# Nanobody substitutions against a Mor transcription activator domain-containing protein

The target was a Mor transcription activator domain-containing protein from Gallionellaceae.

Target sequence: MNLTDDDLHLLPTSMQWLAKTIGLPAVLAMVKTHGGLAPVYVPVKVTPDHYLNRLIGIQAFTDLVAEYGGDTIEIAKCERAVKDLLYRQIRKEILDTTQEVLASRYGYTVRHIRNIVGDVVDDRQAGLF

Starting nanobody, numbered sequentially along the chain: EVQLVESGGGLVQPGGSLRLSCAASGGTSSIERMGWFRQAPGKEREFVAAINTTRGRTAYADSVKGRFTISADNSKNTAYLQMNSLKPEDTAVYYCAKLSNTDDDDWGQGTLVTVSS

Here is the predicted structure of the unmutated complex.
């Protein structure tokens, strides 16, 4: 998923600074794990065995420590941004795979995937569902 | 409670320059992160630039890199946005903000920048 400055407006403003600090892919990983949950403590130095290294990668973790080391940050749910970006990706992927594969890949029901992609797969005959 | 007051907006011709100021008062005595956002008519508010005033790190929107420079004077609790090579597309109300670790940012009232021949 390639993200641009055009996508920053989908985030709360505090998360926009975080995105400019660690990159939007790393922010989305943080949101998936921590969004709307307890605040995250950022260690004062980078260590290779820290879970944040595994979660967001060494470069993003290094940048996070440089900006927020020793601090606690709240990770917003970012529901608008997550929904828009995730659905955008799902709508791209349906062109090359099935609703069942996407349901498994993203942890949704097939019905939910159908709702997301219905207009991309328009004019399906009534006998399908 | 922090109060933010923007100044320096105005009418300028394309290619011109303006310097915006955002003075913070009240609340805590130090402001670690300050940012500038802008909103053109009919558009959502967009990120322009921000600075970590303690660590000196800056970030810019791609559309303003190389033309805009953010800086801060910690002794005055003031952030500045130097805007050079202005284009009509830069026309907007410019807002400064104190960016917190939470979703509880403080905003100024805005200053209008109009770039027009």
């Amino acid at each position: 998923m390639n993200l641009t400055d055009d996508d920053l407006h989908l985030l709360p403003t505090s998360m926009q600074w975080l995105a400019k600090t660690i990159g939007l892919p790393a922010v989305l990983a943080m949101v998936k794990t921590h969004g709307g949950l307890a605040p995250v403590y950022v260690p004062v130095k980078v260590t290779p065995d820290h879970y944040l290294n595994r979660l967001i990668g060494i470069q993003a973790f290094t940048d996070l420590v440089a900006e927020y080391g020793g601090d606690t940050i709240e990770i917003a749910k970012c529901e608008r941004a997550v929904k828009d970006l995730l659905y955008r990706q799902i709508r791209k992927e349906i062109l090359d795979t099935t609703q069942e594969v996407l349901a498994s890949r993203y942890g949704y029901t097939v019905r939910h995937i159908r709702n997301i992609v219905g207009d991309v797969v328009d004019d399906r005959q009534a006998g399908l569902f | 409670e922090v109060q933010l007051v923007e100044s320096g907006g105005g009418l300028v011709q394309p290619g011109g320059s303006l310097r915006l100021s955002c003075a913070a008062s009240g609340g805590t005595s130090s402001i670690e992160r300050m940012g500038w956002f802008r909103q053109a008519p009919g558009k959502e508010r967009e990120f322009v630039a921000a600075i970590n005033t303690t660590r000196g790190r800056t970030a810019y929107a791609d559309s303003v890199k190389g033309r805009f420079t953010i800086s801060a004077d910690n002794s005055k609790n003031t952030a500045y946005l130097q805007m050079n090579s202005l284009k009509p597309e830069d026309t907007a109300v410019y807002y400064c903000a104190k960016l917190s670790n939470t979703d509880d940012d403080d905003w100024g009232q805005g200053t209008l920048v109009t770039v027009s021949s």

All structures and outcomes described here were computed, and none was checked by experiment.

## Variant 1: R33→G

R33→G in the binder's CDR1 was predicted to be strongly unfavorable for binding relative to the starting baseline. R33 had rested against target W17 and Y68 while holding target E67 through a salt bridge and a hydrogen bond to its backbone. Glycine has no side chain to do this, which probably explains why no reliable complex emerged.

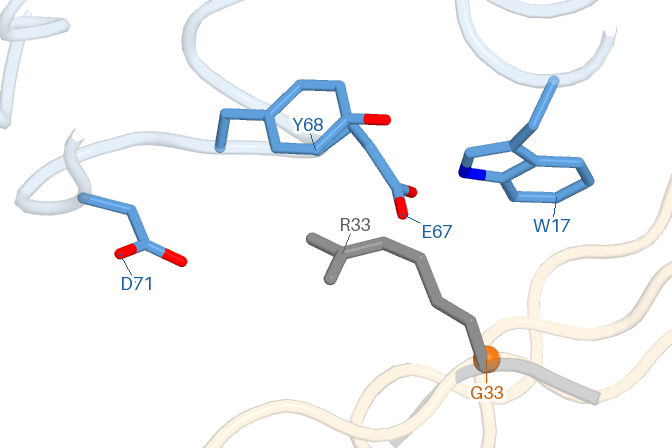
R33→G overlaid on the baseline pose, with the old side chain in gray, the new residue in orange and target W17, E67, Y68 and D71 in blue. Dashes in these pictures mark polar contacts in a single prediction; the text goes by what most predictions agree on, which may be fewer bonds.

## Variant 2: N52→R and R55→S

N52→R with R55→S, both in CDR2, was predicted to be highly detrimental to binding. Binder N52 had hydrogen-bonded to target E67, and binder R55 to the target backbone at A66, E67 and G69. The variant could not be placed confidently. Serine may have been too short, or the new arginine too bulky.

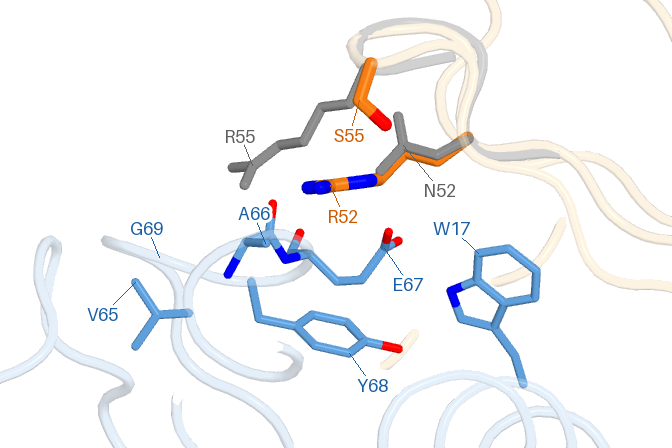
N52→R and R55→S overlaid on the baseline pose, near target A66, E67 and G69.

## Variant 3: R55→H and R57→H

With R55→H and R57→H in CDR2, predicted binding weakened sharply. Binder R57 had lain against target W17 and T21, hydrogen-bonding to T21 and forming a salt bridge with E67. Histidine is shorter and mostly uncharged, so it probably replaced neither that bridge nor the bonds from R55 to the target backbone. The binding mode was left uncertain.

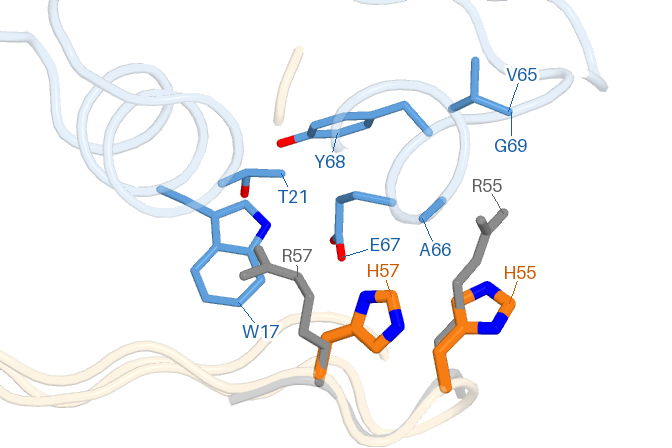
R55→H and R57→H overlaid on the baseline pose, near target W17, T21 and E67.

## Variant 4: T58→I and N101→T

Our calculations indicated that T58→I in CDR2 with N101→T in CDR3 favored complex formation, and this variant became the baseline. Binder T101 lost the asparagine's hydrogen bond to the backbone of target T72, but kept the packing against I73 and the main-chain pairing with E74, and added contact with Y68. Binder I58 grazed target W17, whereas T58 had made no stable contact.

Binder R55 and R57 also gained packing against target Y68 and E67, respectively. A closer fit may explain the gain, though neither substitution was tested alone.

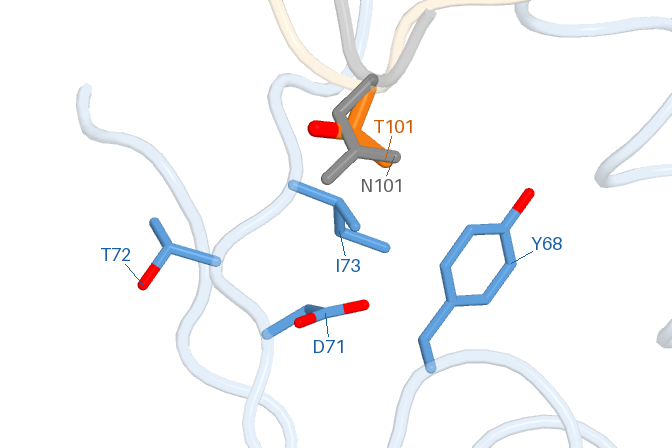
N101→T beside target Y68, T72 and I73.

## Variant 5: N52→L and R55→S

The prediction was that, should N52→L and R55→S be made, recognition of the target would deteriorate severely. In the new baseline, binder R55 also formed a salt bridge with target D71, which serine cannot supply. Leucine's side chain likewise cannot replace the hydrogen bond from binder N52 to target E67. Either loss could explain the lack of a convincing complex.

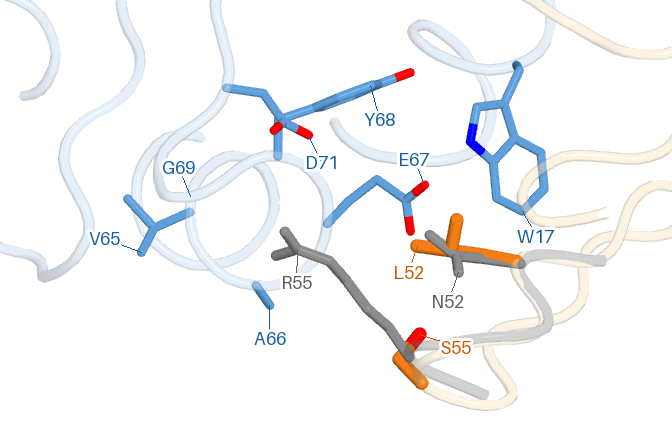
N52→L and R55→S overlaid on the baseline pose, near target E67, Y68 and D71.

## Variant 6: S100→D and T102→M

S100→D with T102→M in CDR3 had essentially no predicted effect, and the pair was not carried forward. Binder position 100 only brushed target S14 with either side chain. Binder M102 kept the contact with target E74 and reached A76. Other gains, including a backbone hydrogen bond from binder T101 to target S14, may have been offset as T101 lost its packing against target Y68 and I73.

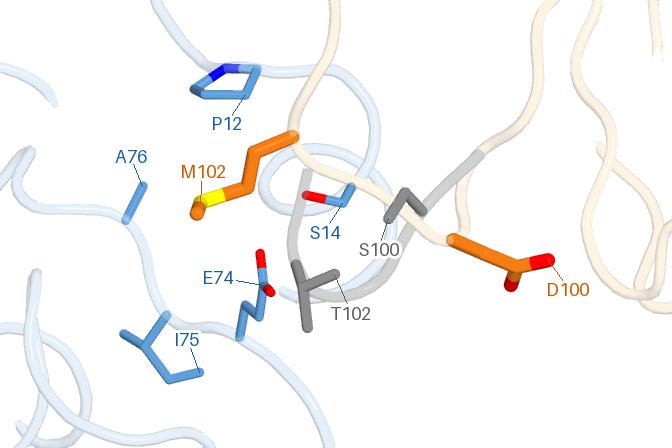
S100→D and T102→M near target S14, E74 and A76, with the baseline binder overlaid on the new pose.

## Variant 7: T101→Y

T101→Y was, by prediction, very detrimental to binding relative to the baseline. The binder's compact threonine had fitted against target Y68 and I73 while its backbone paired with E74. Tyrosine gave no dependable pose, perhaps because its large ring was incompatible with that close approach.

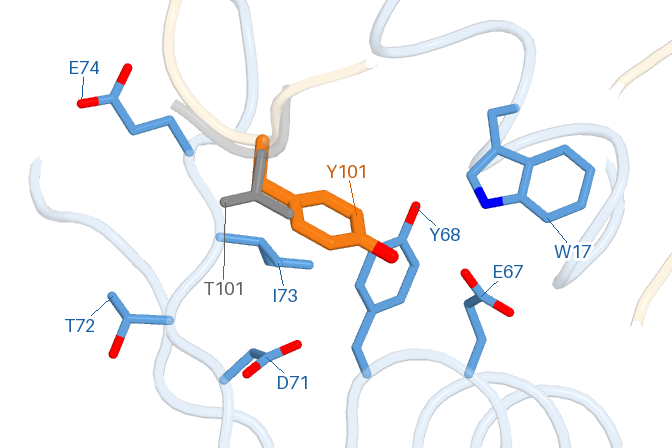
T101→Y overlaid on the baseline pose, near target Y68, I73 and E74.

## Variant 8: R55→A and T101→F

With R55→A and T101→F, modelled binding weakened greatly. Binder A55 only skimmed target A66 and E67, losing the arginine's hydrogen bonds and its salt bridge to D71. Binder F101 touched target S14, Y68, I73 and E74, but its main-chain bond to E74 was gone. The wider aromatic contact apparently did not make up for the lost polar interactions.

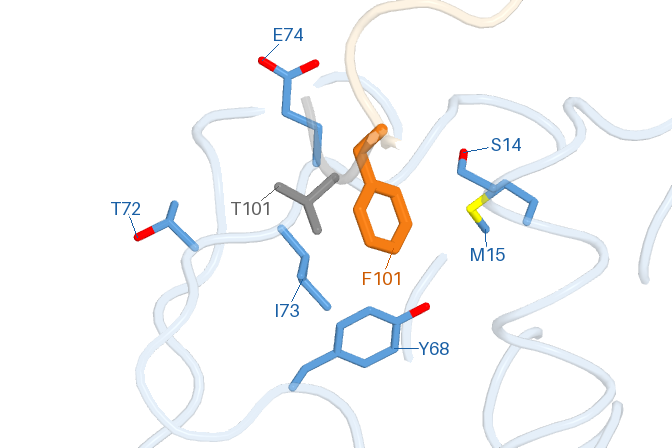
T101→F beside target S14, Y68, I73 and E74.

## Variant 9: R57→D

Our calculations indicated that R57→D strongly disfavored complex formation. Aspartate put a negative charge where the binder's arginine had paired with target E67, and offered less surface to W17 and T21. No trustworthy pose was found, plausibly through lost contacts compounded by repulsion.

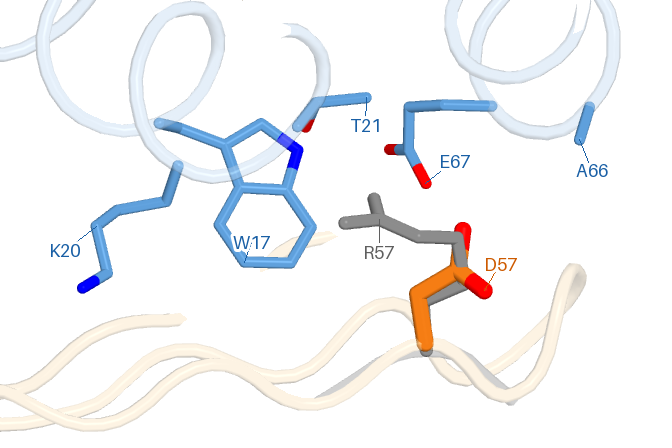
R57→D overlaid on the baseline pose, near target W17, T21 and E67.

## Variant 10: A50→T and T101→V

Were A50→T and T101→V made, recognition was expected to deteriorate badly. Binder A50 in CDR2 had sat against target W17, where a branched side chain may not fit. Valine resembles binder T101 in shape but lacks its hydroxyl, although the baseline contacts showed no hydrogen bond from that group to the target. Without a reliable pose, the cause remained unresolved.

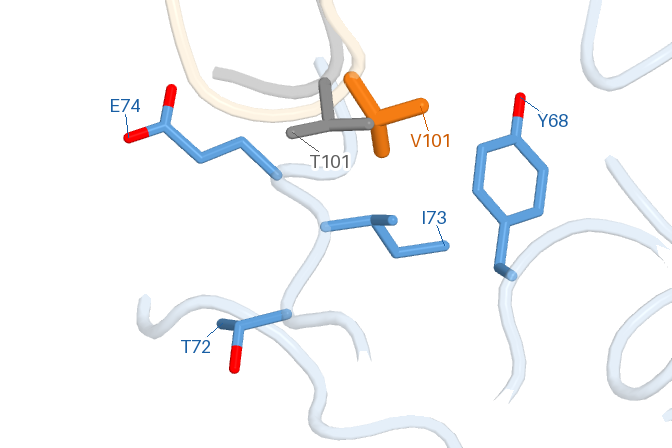
T101→V overlaid on the baseline pose, near target Y68, I73 and E74.

## Variant 11: R55→K and T101→Y

R55→K with T101→Y was computed to be highly unfavorable, and no credible complex resulted. Lysine kept the charge but lacked the guanidinium group suited to bonding the target backbone around E67. However, T101→Y had already been very damaging alone, so this variant said little about lysine.

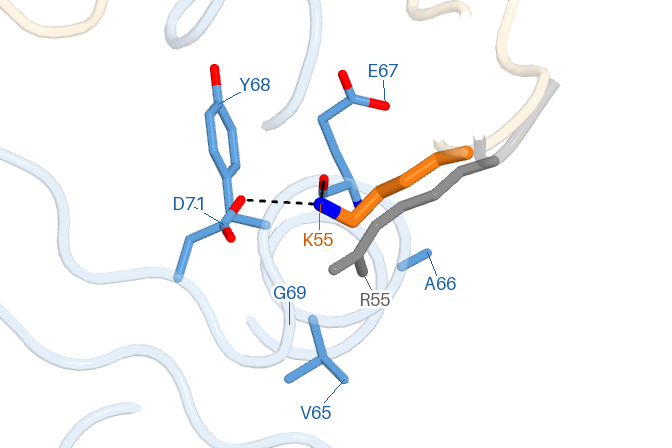
R55→K beside target A66, E67, G69 and D71.

## Variant 12: N52→Y and D105→T

N52→Y with D105→T was judged likely to be severely detrimental to predicted binding. Binder N52 had hydrogen-bonded to target E67, and binder D105 in CDR3 to target T13. Tyrosine may have crowded the first site, or threonine missed the second. The pose was too uncertain to tell.

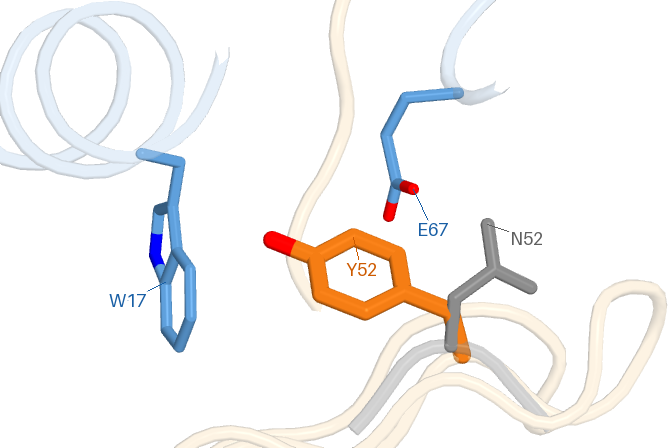
N52→Y beside target W17 and E67.

## Variant 13: R57→G

With R57→G, computed binding fell steeply. Glycine removed the binder side chain that had spanned target W17, T21 and E67, and no clear binding mode remained. Since no negative charge was introduced, losing the arginine appeared damaging in itself, though added flexibility may have contributed.

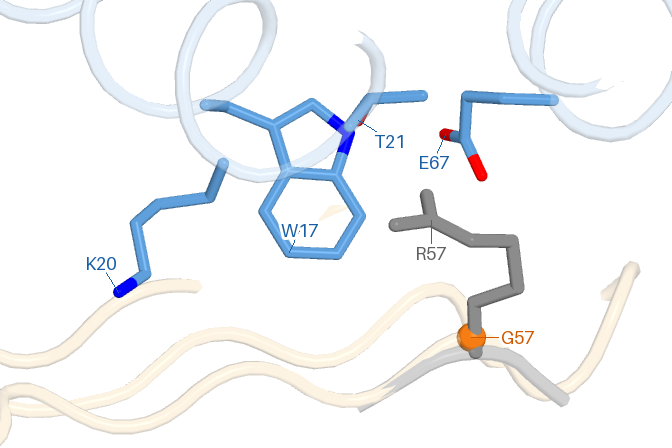
R57→G overlaid on the baseline pose, near target W17, T21 and E67.

## Variant 14: R33→F and T102→S

Our calculations indicated that R33→F with T102→S heavily disfavored complex formation, leaving the binder without a confident placement. Phenylalanine could in principle lie against target W17 and Y68, but could not reproduce the arginine's salt bridges to E67 and D71. That reading fitted R33→G, although trimming binder T102 beside target E74 may also have mattered.

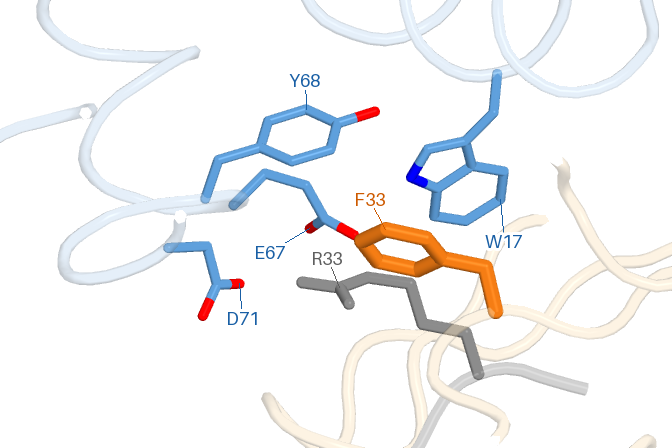
R33→F beside target W17, E67, Y68 and D71.

## Variant 15: D103→G

The prediction was that, should D103→G be made in CDR3, recognition would improve, and the variant became the baseline. Binder D103 had made no lasting contact, whereas the glycine backbone hydrogen-bonded to target E74. Binder T102 also gained packing against target I73. Glycine's flexibility, or the removal of a negative charge near E74, may have let the loop settle closer.

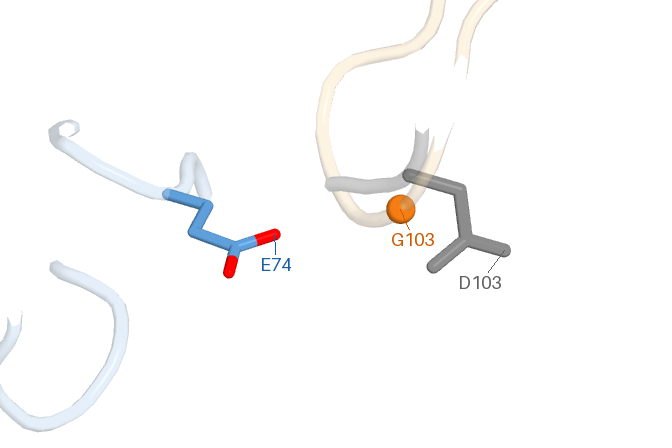
D103→G beside target E74.

## Variant 16: R57→L

R57→L was predicted to be very unfavorable. In this baseline, binder R57 lay against target W17 and E67 and retained its salt bridge to E67. Leucine offered hydrophobic bulk but yielded no reliable complex. Together with the other replacements here, this suggested a need for both reach and positive charge.

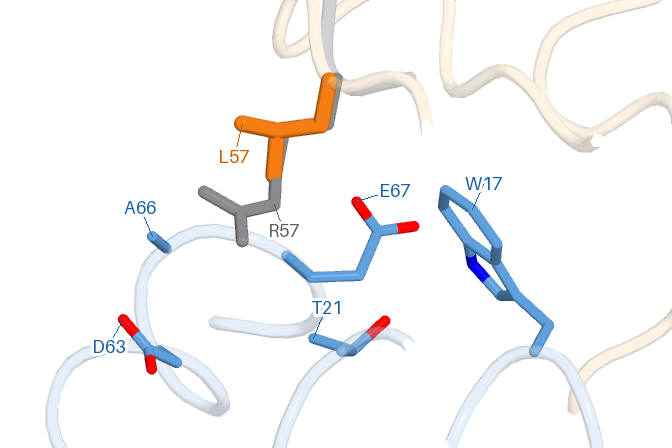
R57→L overlaid on the baseline pose, near target W17, T21 and E67.

## The best design

The best design carried T58→I, N101→T and D103→G. Its predicted binding was far better than that of the starting nanobody, and its interface was modelled with moderate confidence.

Final sequence: EVQLVESGGGLVQPGGSLRLSCAASGGTSSIERMGWFRQAPGKEREFVAAINTTRGRIAYADSVKGRFTISADNSKNTAYLQMNSLKPEDTAVYYCAKLSTTGDDDWGQGTLVTVSS

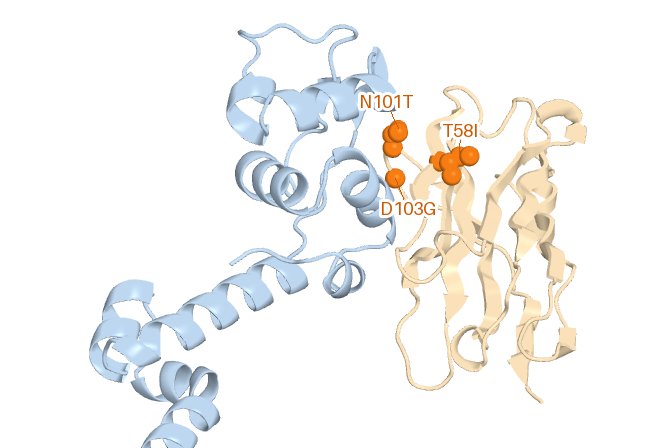
The final complex, with the target in pale blue, the binder in pale orange and the substituted side chains as orange spheres.

## What this target wants from a binder

The predictions favored long, positive side chains around target E67 and D71. Binder R33 formed salt bridges with both, R57 with E67 and R55 with D71, while R55 also bonded to the target backbone. Small, polar N52 supported them at target E67, though it was never varied alone.

Binder F47, A50, A59 and L99 supplied nonpolar contact with target W17, and framework F37 and W107 covered target T13. These positions were largely unexplored. In CDR3, the predictions favored compact T101 and flexible G103, with the binder backbone bonding to target E74.

The changes to avoid, on these predictions, were shortening or neutralizing the binder's interface arginines and placing an aromatic ring at 101. Enlarging binder A50 or N52 also looked risky, although that evidence came only from paired substitutions.